# Minibinder variants against Carrier domain-containing protein

Target, Carrier domain-containing protein: MTPQKLITDYIADVWMDGDAEGLGPQTPIAELNIIDSAGVFDLVHFLQTEFRITVPLHEVSLENFRSVSAIAALVARLRNDDPRKDGPRKNLPRKDDLPKPDLPQDEGGSAA

Starting binder: SAREEWFAKFVLYSAWFEMGATEPVDFRRLLERVLRALEREVGVEEIAKHTEFAALPPELRARYLRIAKRVIREELQ

A model of the two together, with the target as the first chain:
Amino acid sequence: MTPQKLITDYIADVWMDGDAEGLGPQTPIAELNIIDSAGVFDLVHFLQTEFRITVPLHEVSLENFRSVSAIAALVARLRNDDPRKDGPRKNLPRKDDLPKPDLPQDEGGSAA
Amino acid sequence: SAREEWFAKFVLYSAWFEMGATEPVDFRRLLERVLRALEREVGVEEIAKHTEFAALPPELRARYLRIAKRVIREELQ
């Protein structure tokens, strides 16, 4: 199942009483207030859990969250930036394999 | 506590999204600042009562958002 379909179903279930047919990939969900600022954390949590990614706060913007297709593109980009992206292979033993909302340990984020 | 930090994340993300901010920030520093501001101005016991930000009365939600937005603006200066 595509990320776009999964995101559509989630948003429809949480905010549109399950009406996925009323939610297209380009529907302007932020402008229509289908998702609102109070629900943004829940949506981010869903994306991180479902797709095993970390969404940095600065990516949480109207531009990236304006439609399901925009969110799917963000997810695709964040998966590509994740060094844990699998090739055709077995699980690597890492402490980050657990389904925890840990953020990356970023010691060199600033020019310190 | 973990419950207070979870609540602060709700408030931070909501405020961030409403402001339209897009600048990279030190997330842990900003979250800690928002949490401490909520603790100081609202109180630890009151924050601990809430498990769902979206379920708050509108006036309380607006108050918490104003606190977080102020902290975000100061961080982005």

All structures and binding effects described here were computed, and none was measured.

1. The first design carried S14->T/E23->D. S14, in the binder's first helix, lay against target S37 and hydrogen-bonded to its backbone, while E23, in a binder loop, only grazed target H58. What the pair produced was tighter predicted binding than the starting sequence, and it became the running best. T14 and D23 made the same contacts as their predecessors, and binder P24 eased away from target H58. These contacts did not explain the gain, and neither mutation could be credited separately.

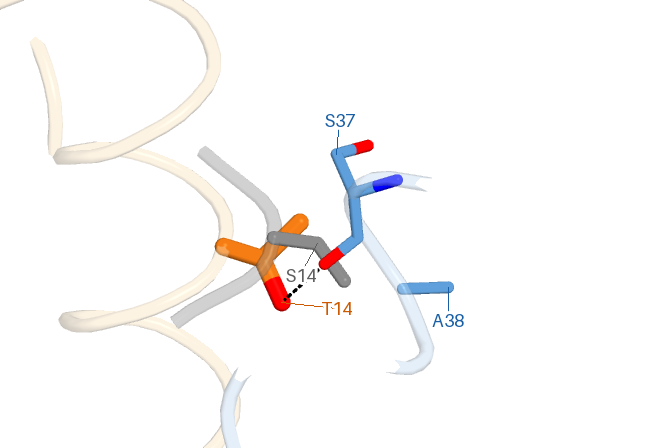
S14->T beside target S37 and A38, with the old side chain in gray, the new one in orange and the target's residues in blue. Dashes in these pictures mark polar contacts in a single prediction; the description keeps to bonds found in a majority of the models.

2. Y13->L replaced a first-helix tyrosine that rested on target F41, V44 and L57. In this variant, predicted recognition of the target was far poorer than in the running best, so Y13 stayed. The binder could not be placed reliably on the target. Leucine is hydrophobic too, but it probably lacked the reach and broad ring face needed to cover this nonpolar patch.

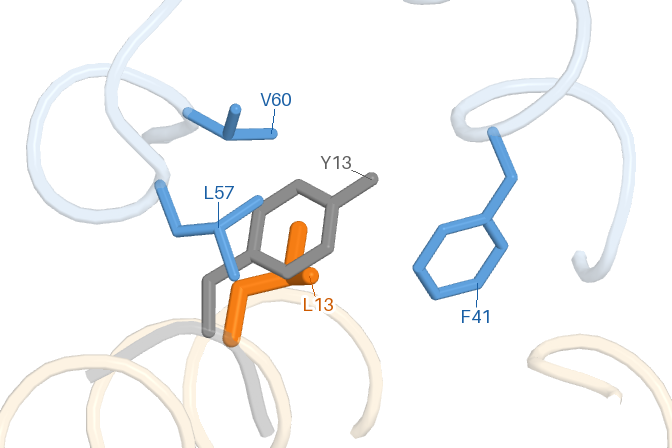
Y13->L with target F41, L57 and V60, the old binder superimposed on the new pose.

3. F10->Q put an amide in place of a first-helix ring that leaned on target F41. The design came out ahead of the running best in the predictions, and Q10 was carried forward. The glutamine still touched F41, but the binder shifted, bringing its W6 against target K100 and P101 and its A54 against target A38. An aromatic ring was apparently unnecessary here, and a slimmer, more flexible side chain may have let the binder settle into a better position.

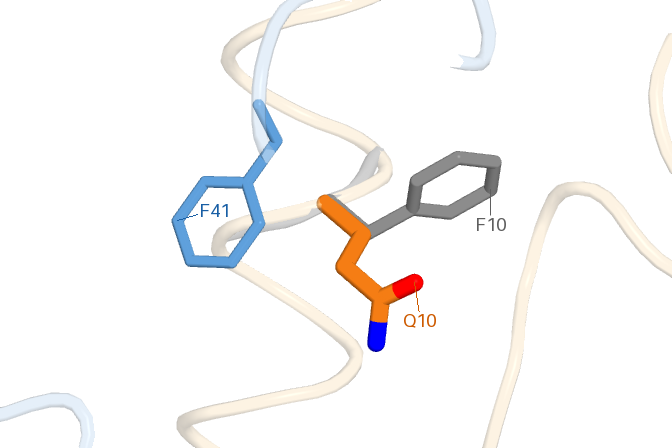
F10->Q next to target F41, with the old binder overlaid on the new pose.

4. F17->W enlarged a first-helix residue that sat among target S37, V40, V60, S61 and L62. Computed binding strength was much lower than for the running best, and the mutation was dropped. No dependable bound arrangement emerged. The largely hydrophobic pocket around the phenyl ring plausibly had too little room for the bulkier indole.

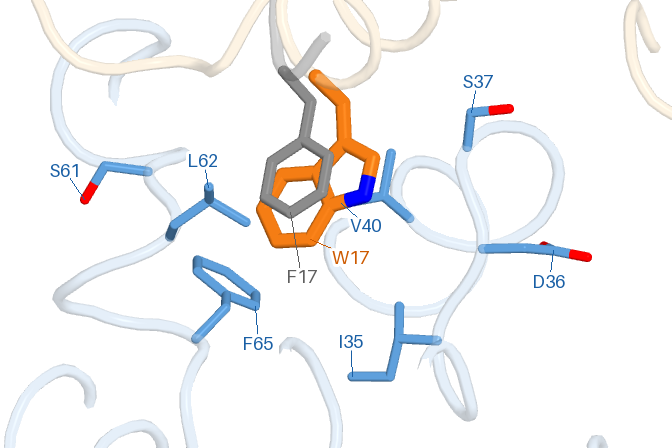
F17->W among target I35, D36, S37, V40, S61, L62 and F65.

5. P24->E changed a binder loop residue that by then only brushed target H58. The result was tighter modelled binding, and the design became the running best. E24 lay firmly against H58, while binder W6 lost its contact with target P101. The longer side chain may simply have reached the histidine more easily, although removing proline could also have given the loop more freedom to fit.

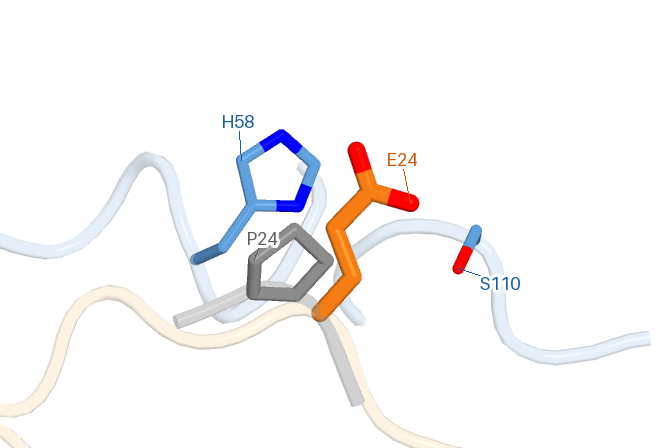
P24->E shown with target H58 and S110.

6. Y13->V/A54->L altered two parts of the binder. Y13 had spanned target F41, V44, L57 and V60, and loop residue A54 had touched target A38. Predicted recognition in this variant was far poorer than in the running best, and neither mutation was kept. V13 reached only F41, whereas L54 met A38 and its neighbour G39. The binder moved, and its T14 lost both the hydrogen bond to the target S37 backbone and a contact with A38. Binder E52 also drew away from the like-charged target D42. Loss of the tyrosine ring was a likely cause, in line with design 2, but the share due to L54 could not be separated.

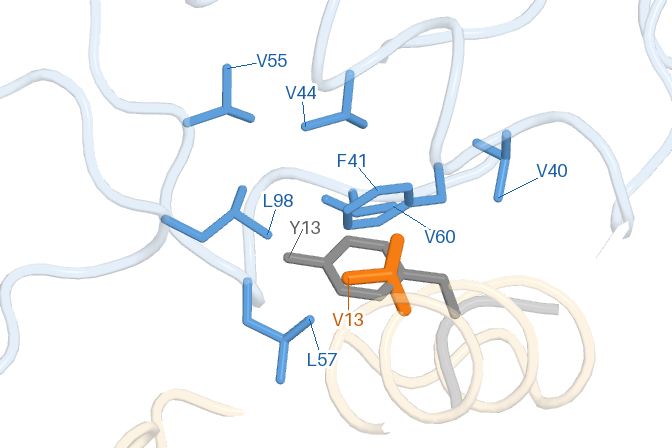
Y13->V with target V40, F41, V44, V55, L57, V60 and L98.

7. F27->E placed an acid in the binder's second helix, where phenylalanine had rested against target L57. This design was predicted to come out ahead of the running best and took its place. E27 stayed against L57 and added a hydrogen bond to its backbone, while the binder repositioned and its A54 left target A38. A carboxylate can accept a hydrogen bond from an exposed backbone amide, which a phenyl ring cannot do in the same way, and this may have been part of the benefit.

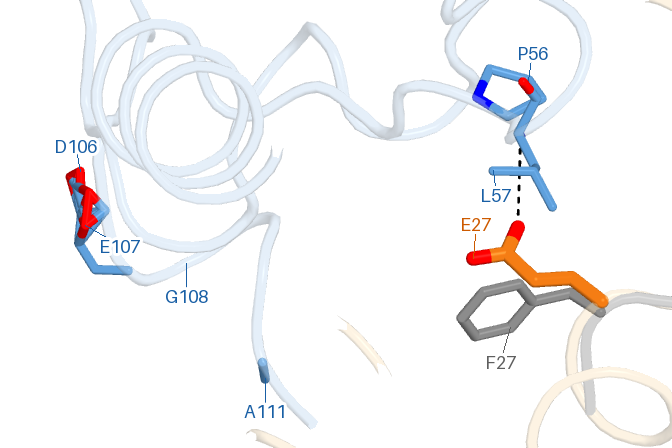
F27->E with target P56, L57, D106, E107, G108 and A111.

8. F17->A cut back to a methyl group the binder side chain that contacted target S37, V40, V60, S61, L62 and F65. Modelled binding strength was far lower than for the running best, so F17 was retained. Alanine touched only V40 and presumably left most of the pocket empty. Together with the tryptophan in design 4, this suggested a site closely matched to the size of phenylalanine.

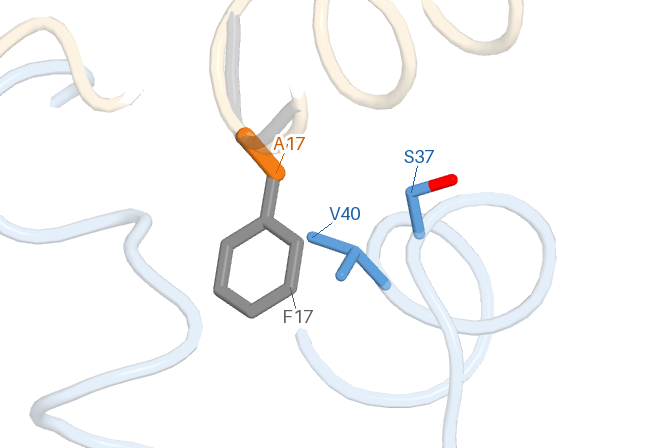
F17->A near target S37 and V40, with the old binder superimposed on the new pose.

9. E27->K reversed the charge of the binder residue that lay on target L57 and hydrogen-bonded to its backbone. What it produced was much weaker predicted binding, and E27 stayed. The complex was too uncertain for new contacts to be assigned. Lysine's charged amine cannot accept a hydrogen bond, and a positive charge may have been unsuited to a site that accommodated an acid.

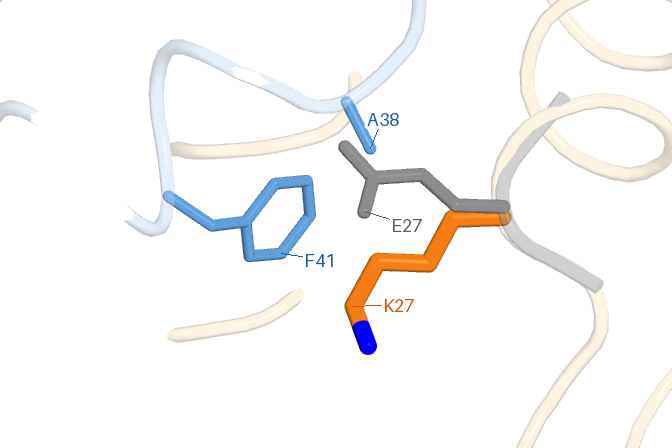
E27->K with target A38 and F41, the old binder overlaid on the new pose.

10. Q10->E exchanged amide for acid at the first-helix position that touched target F41. In the predictions it fell far behind the running best and was not carried forward. E10 still met F41, but it put a negative charge close to target D42, and binder W16 lost its packing against target V60. Since glutamine and glutamate are nearly the same shape, repulsion from D42 was the most likely explanation.

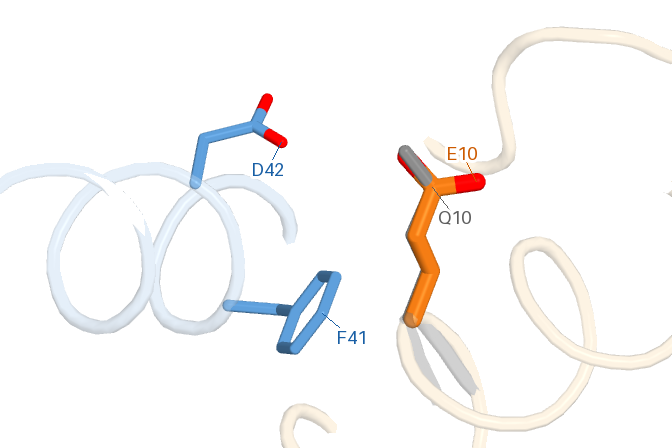
Q10->E beside target F41 and D42, with the old binder aligned to the new pose.

11. E27->Q removed the charge from the second-helix glutamate that touched target L57 and bonded to its backbone. Computed binding strength was lower than for the running best, which kept E27. Q27 preserved both the packing and the hydrogen bond, so the contacts did not account for the loss. With glutamate ahead of both neutral residues tried and far ahead of lysine, the negative charge itself seemed to matter, although no charged partner on the target was evident.

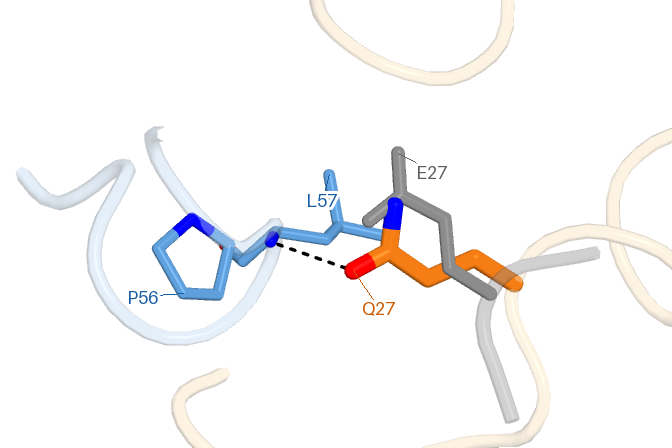
E27->Q next to target P56 and L57.

12. W16->F shrank a first-helix tryptophan that covered target L57, H58 and V60 and hydrogen-bonded to the L57 backbone. Predicted recognition of the target was poorer than in the running best, and the mutation was discarded. F16 touched only L57, though binder A54 regained target A38. Phenylalanine has a smaller ring and no NH to donate to a backbone carbonyl, and both differences probably contributed.

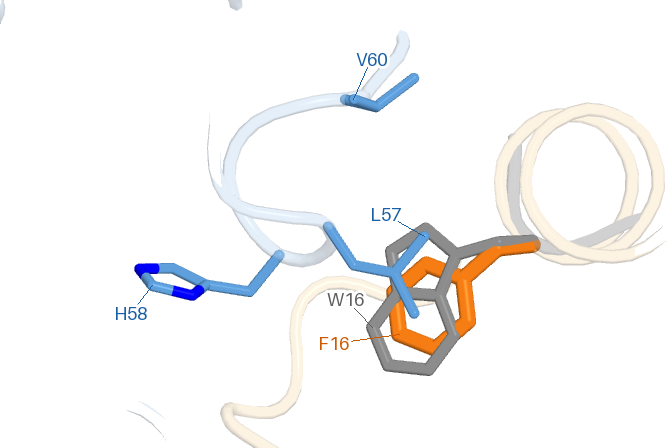
W16->F with target L57, H58 and V60, the old binder superimposed on the new pose.

13. W16->I put a branched aliphatic side chain in place of the same tryptophan, with its backbone hydrogen bond and its contacts with target L57, H58 and V60. The design came out behind the running best in the predictions, so W16 remained. Like phenylalanine, isoleucine kept only the packing on L57, and binder A54 again met target A38. Hydrophobic character alone, aromatic or not, seemed unable to replace the indole.

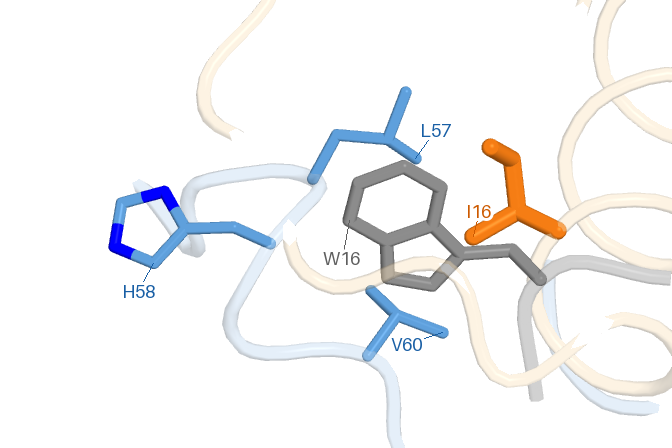
W16->I beside target L57, H58 and V60.

14. T14->A/D23->E removed a hydroxyl from the first helix and returned binder position 23 to its starting residue. T14 had touched target S37 and A38 and bonded to the S37 backbone, while D23 had only skimmed target H58. Predicted binding strength was higher than for the running best, and both mutations were kept. A14 lay against S37 without the hydrogen bond, E23 still made only glancing contact with H58, and binder A54 returned to target A38. The hydrogen bond thus appeared dispensable. Alanine's small size and preference for helices may have helped, but its effect was not isolated from that of E23.

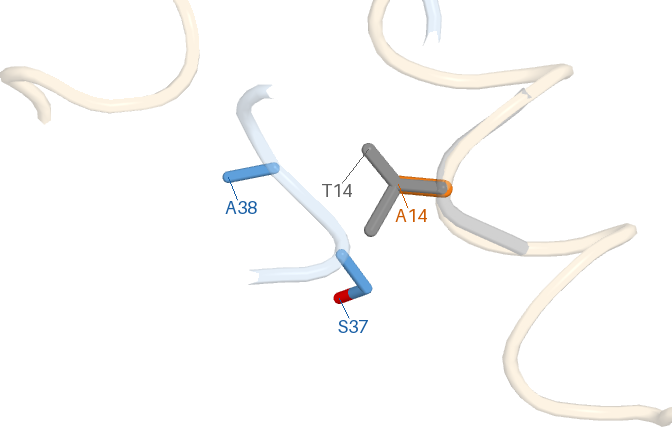
T14->A near target S37 and A38, with the old binder overlaid on the new pose.

15. Y13->T/W16->R replaced two first-helix aromatics. Y13 had contacted target V40, F41, V44, L57 and V60, and W16 had lain across target L57, H58 and V60, bonding to the backbones of L57 and V60. The pair produced much weaker modelled binding and was rejected. T13 kept only F41 and V60, and R16 found no lasting partner. The binder slid, so that its W6 left target F41 and H45 and its K9 moved from F41 to target L57. Binder A54 and R61 came to rest on target F41 and A38, respectively. Polar side chains probably suited this hydrophobic surface poorly, though the loss could not be divided between them.

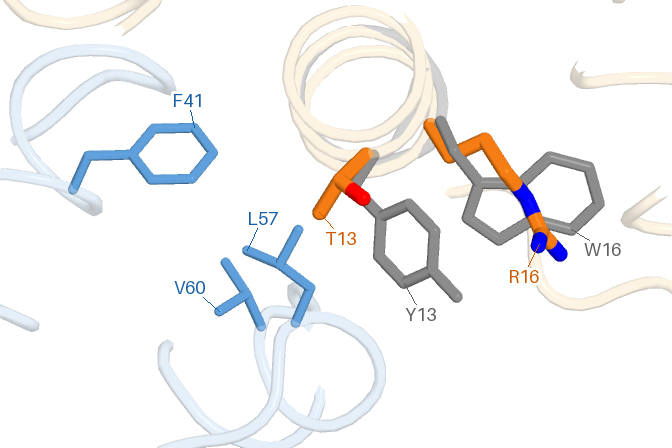
Y13->T/W16->R with target F41, L57 and V60, the old binder aligned to the new pose.

16. E18->T shortened a first-helix residue that touched target S37 and formed a hydrogen bond with it. In this variant, predicted recognition was about equal to that of the running best, which was left unchanged. T18 hardly reached S37, and the hydrogen bond was gone. That bond apparently added little, perhaps because water could satisfy the same polar groups.

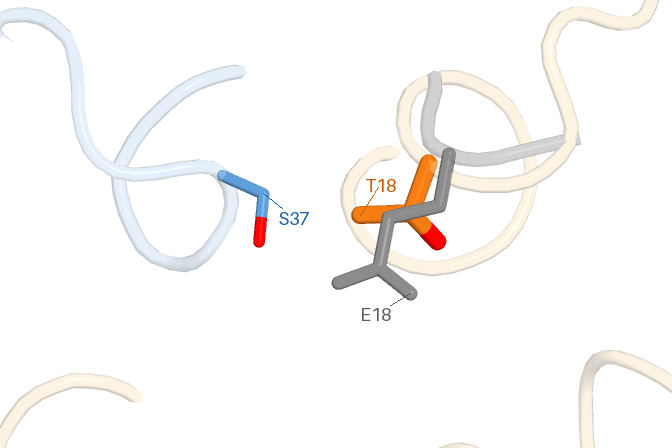
E18->T next to target S37.

The best design overall was design 14, which was predicted to bind far better than the starting sequence and differed from it by F10->Q/S14->A/P24->E/F27->E.

Its sequence: SAREEWFAKQVLYAAWFEMGATEEVDERRLLERVLRALEREVGVEEIAKHTEFAALPPELRARYLRIAKRVIREELQ

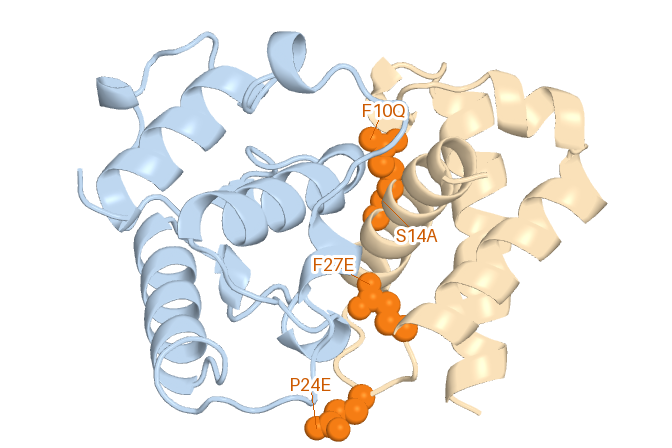
The whole final complex, with the target in pale blue, the binder in pale orange and the side chains that differ from the start as orange spheres.

In the confidently modelled final complex, aromatics on the binder's first helix formed the core of the interface. The predictions favored tyrosine at 13, spread over target V40, F41, V44, L57 and V60, and tryptophan at 16, which combined packing on target L57, H58 and V60 with hydrogen bonds to the backbone. At 17 they favored phenylalanine, filling the pocket lined by target I35, S37, V40, V60, S61, L62 and F65. Binder W6 and K9 also lay on target F41, and binder F53 on target A38, but these were never varied.

Around that core, the predictions favored a neutral glutamine at binder position 10, which in the final complex hydrogen-bonded to target D42. They also favored glutamate at 24, against target H58, and at 27, against target L57, although E27 no longer showed its backbone hydrogen bond. Alanine was sufficient at binder position 14, and position 18 accepted glutamate or threonine. The changes to avoid, according to the predictions, were smaller non-aromatic residues at 13, loss of the indole at 16, a larger or much smaller side chain at 17, an acid at 10, and a neutral or positive residue at 27.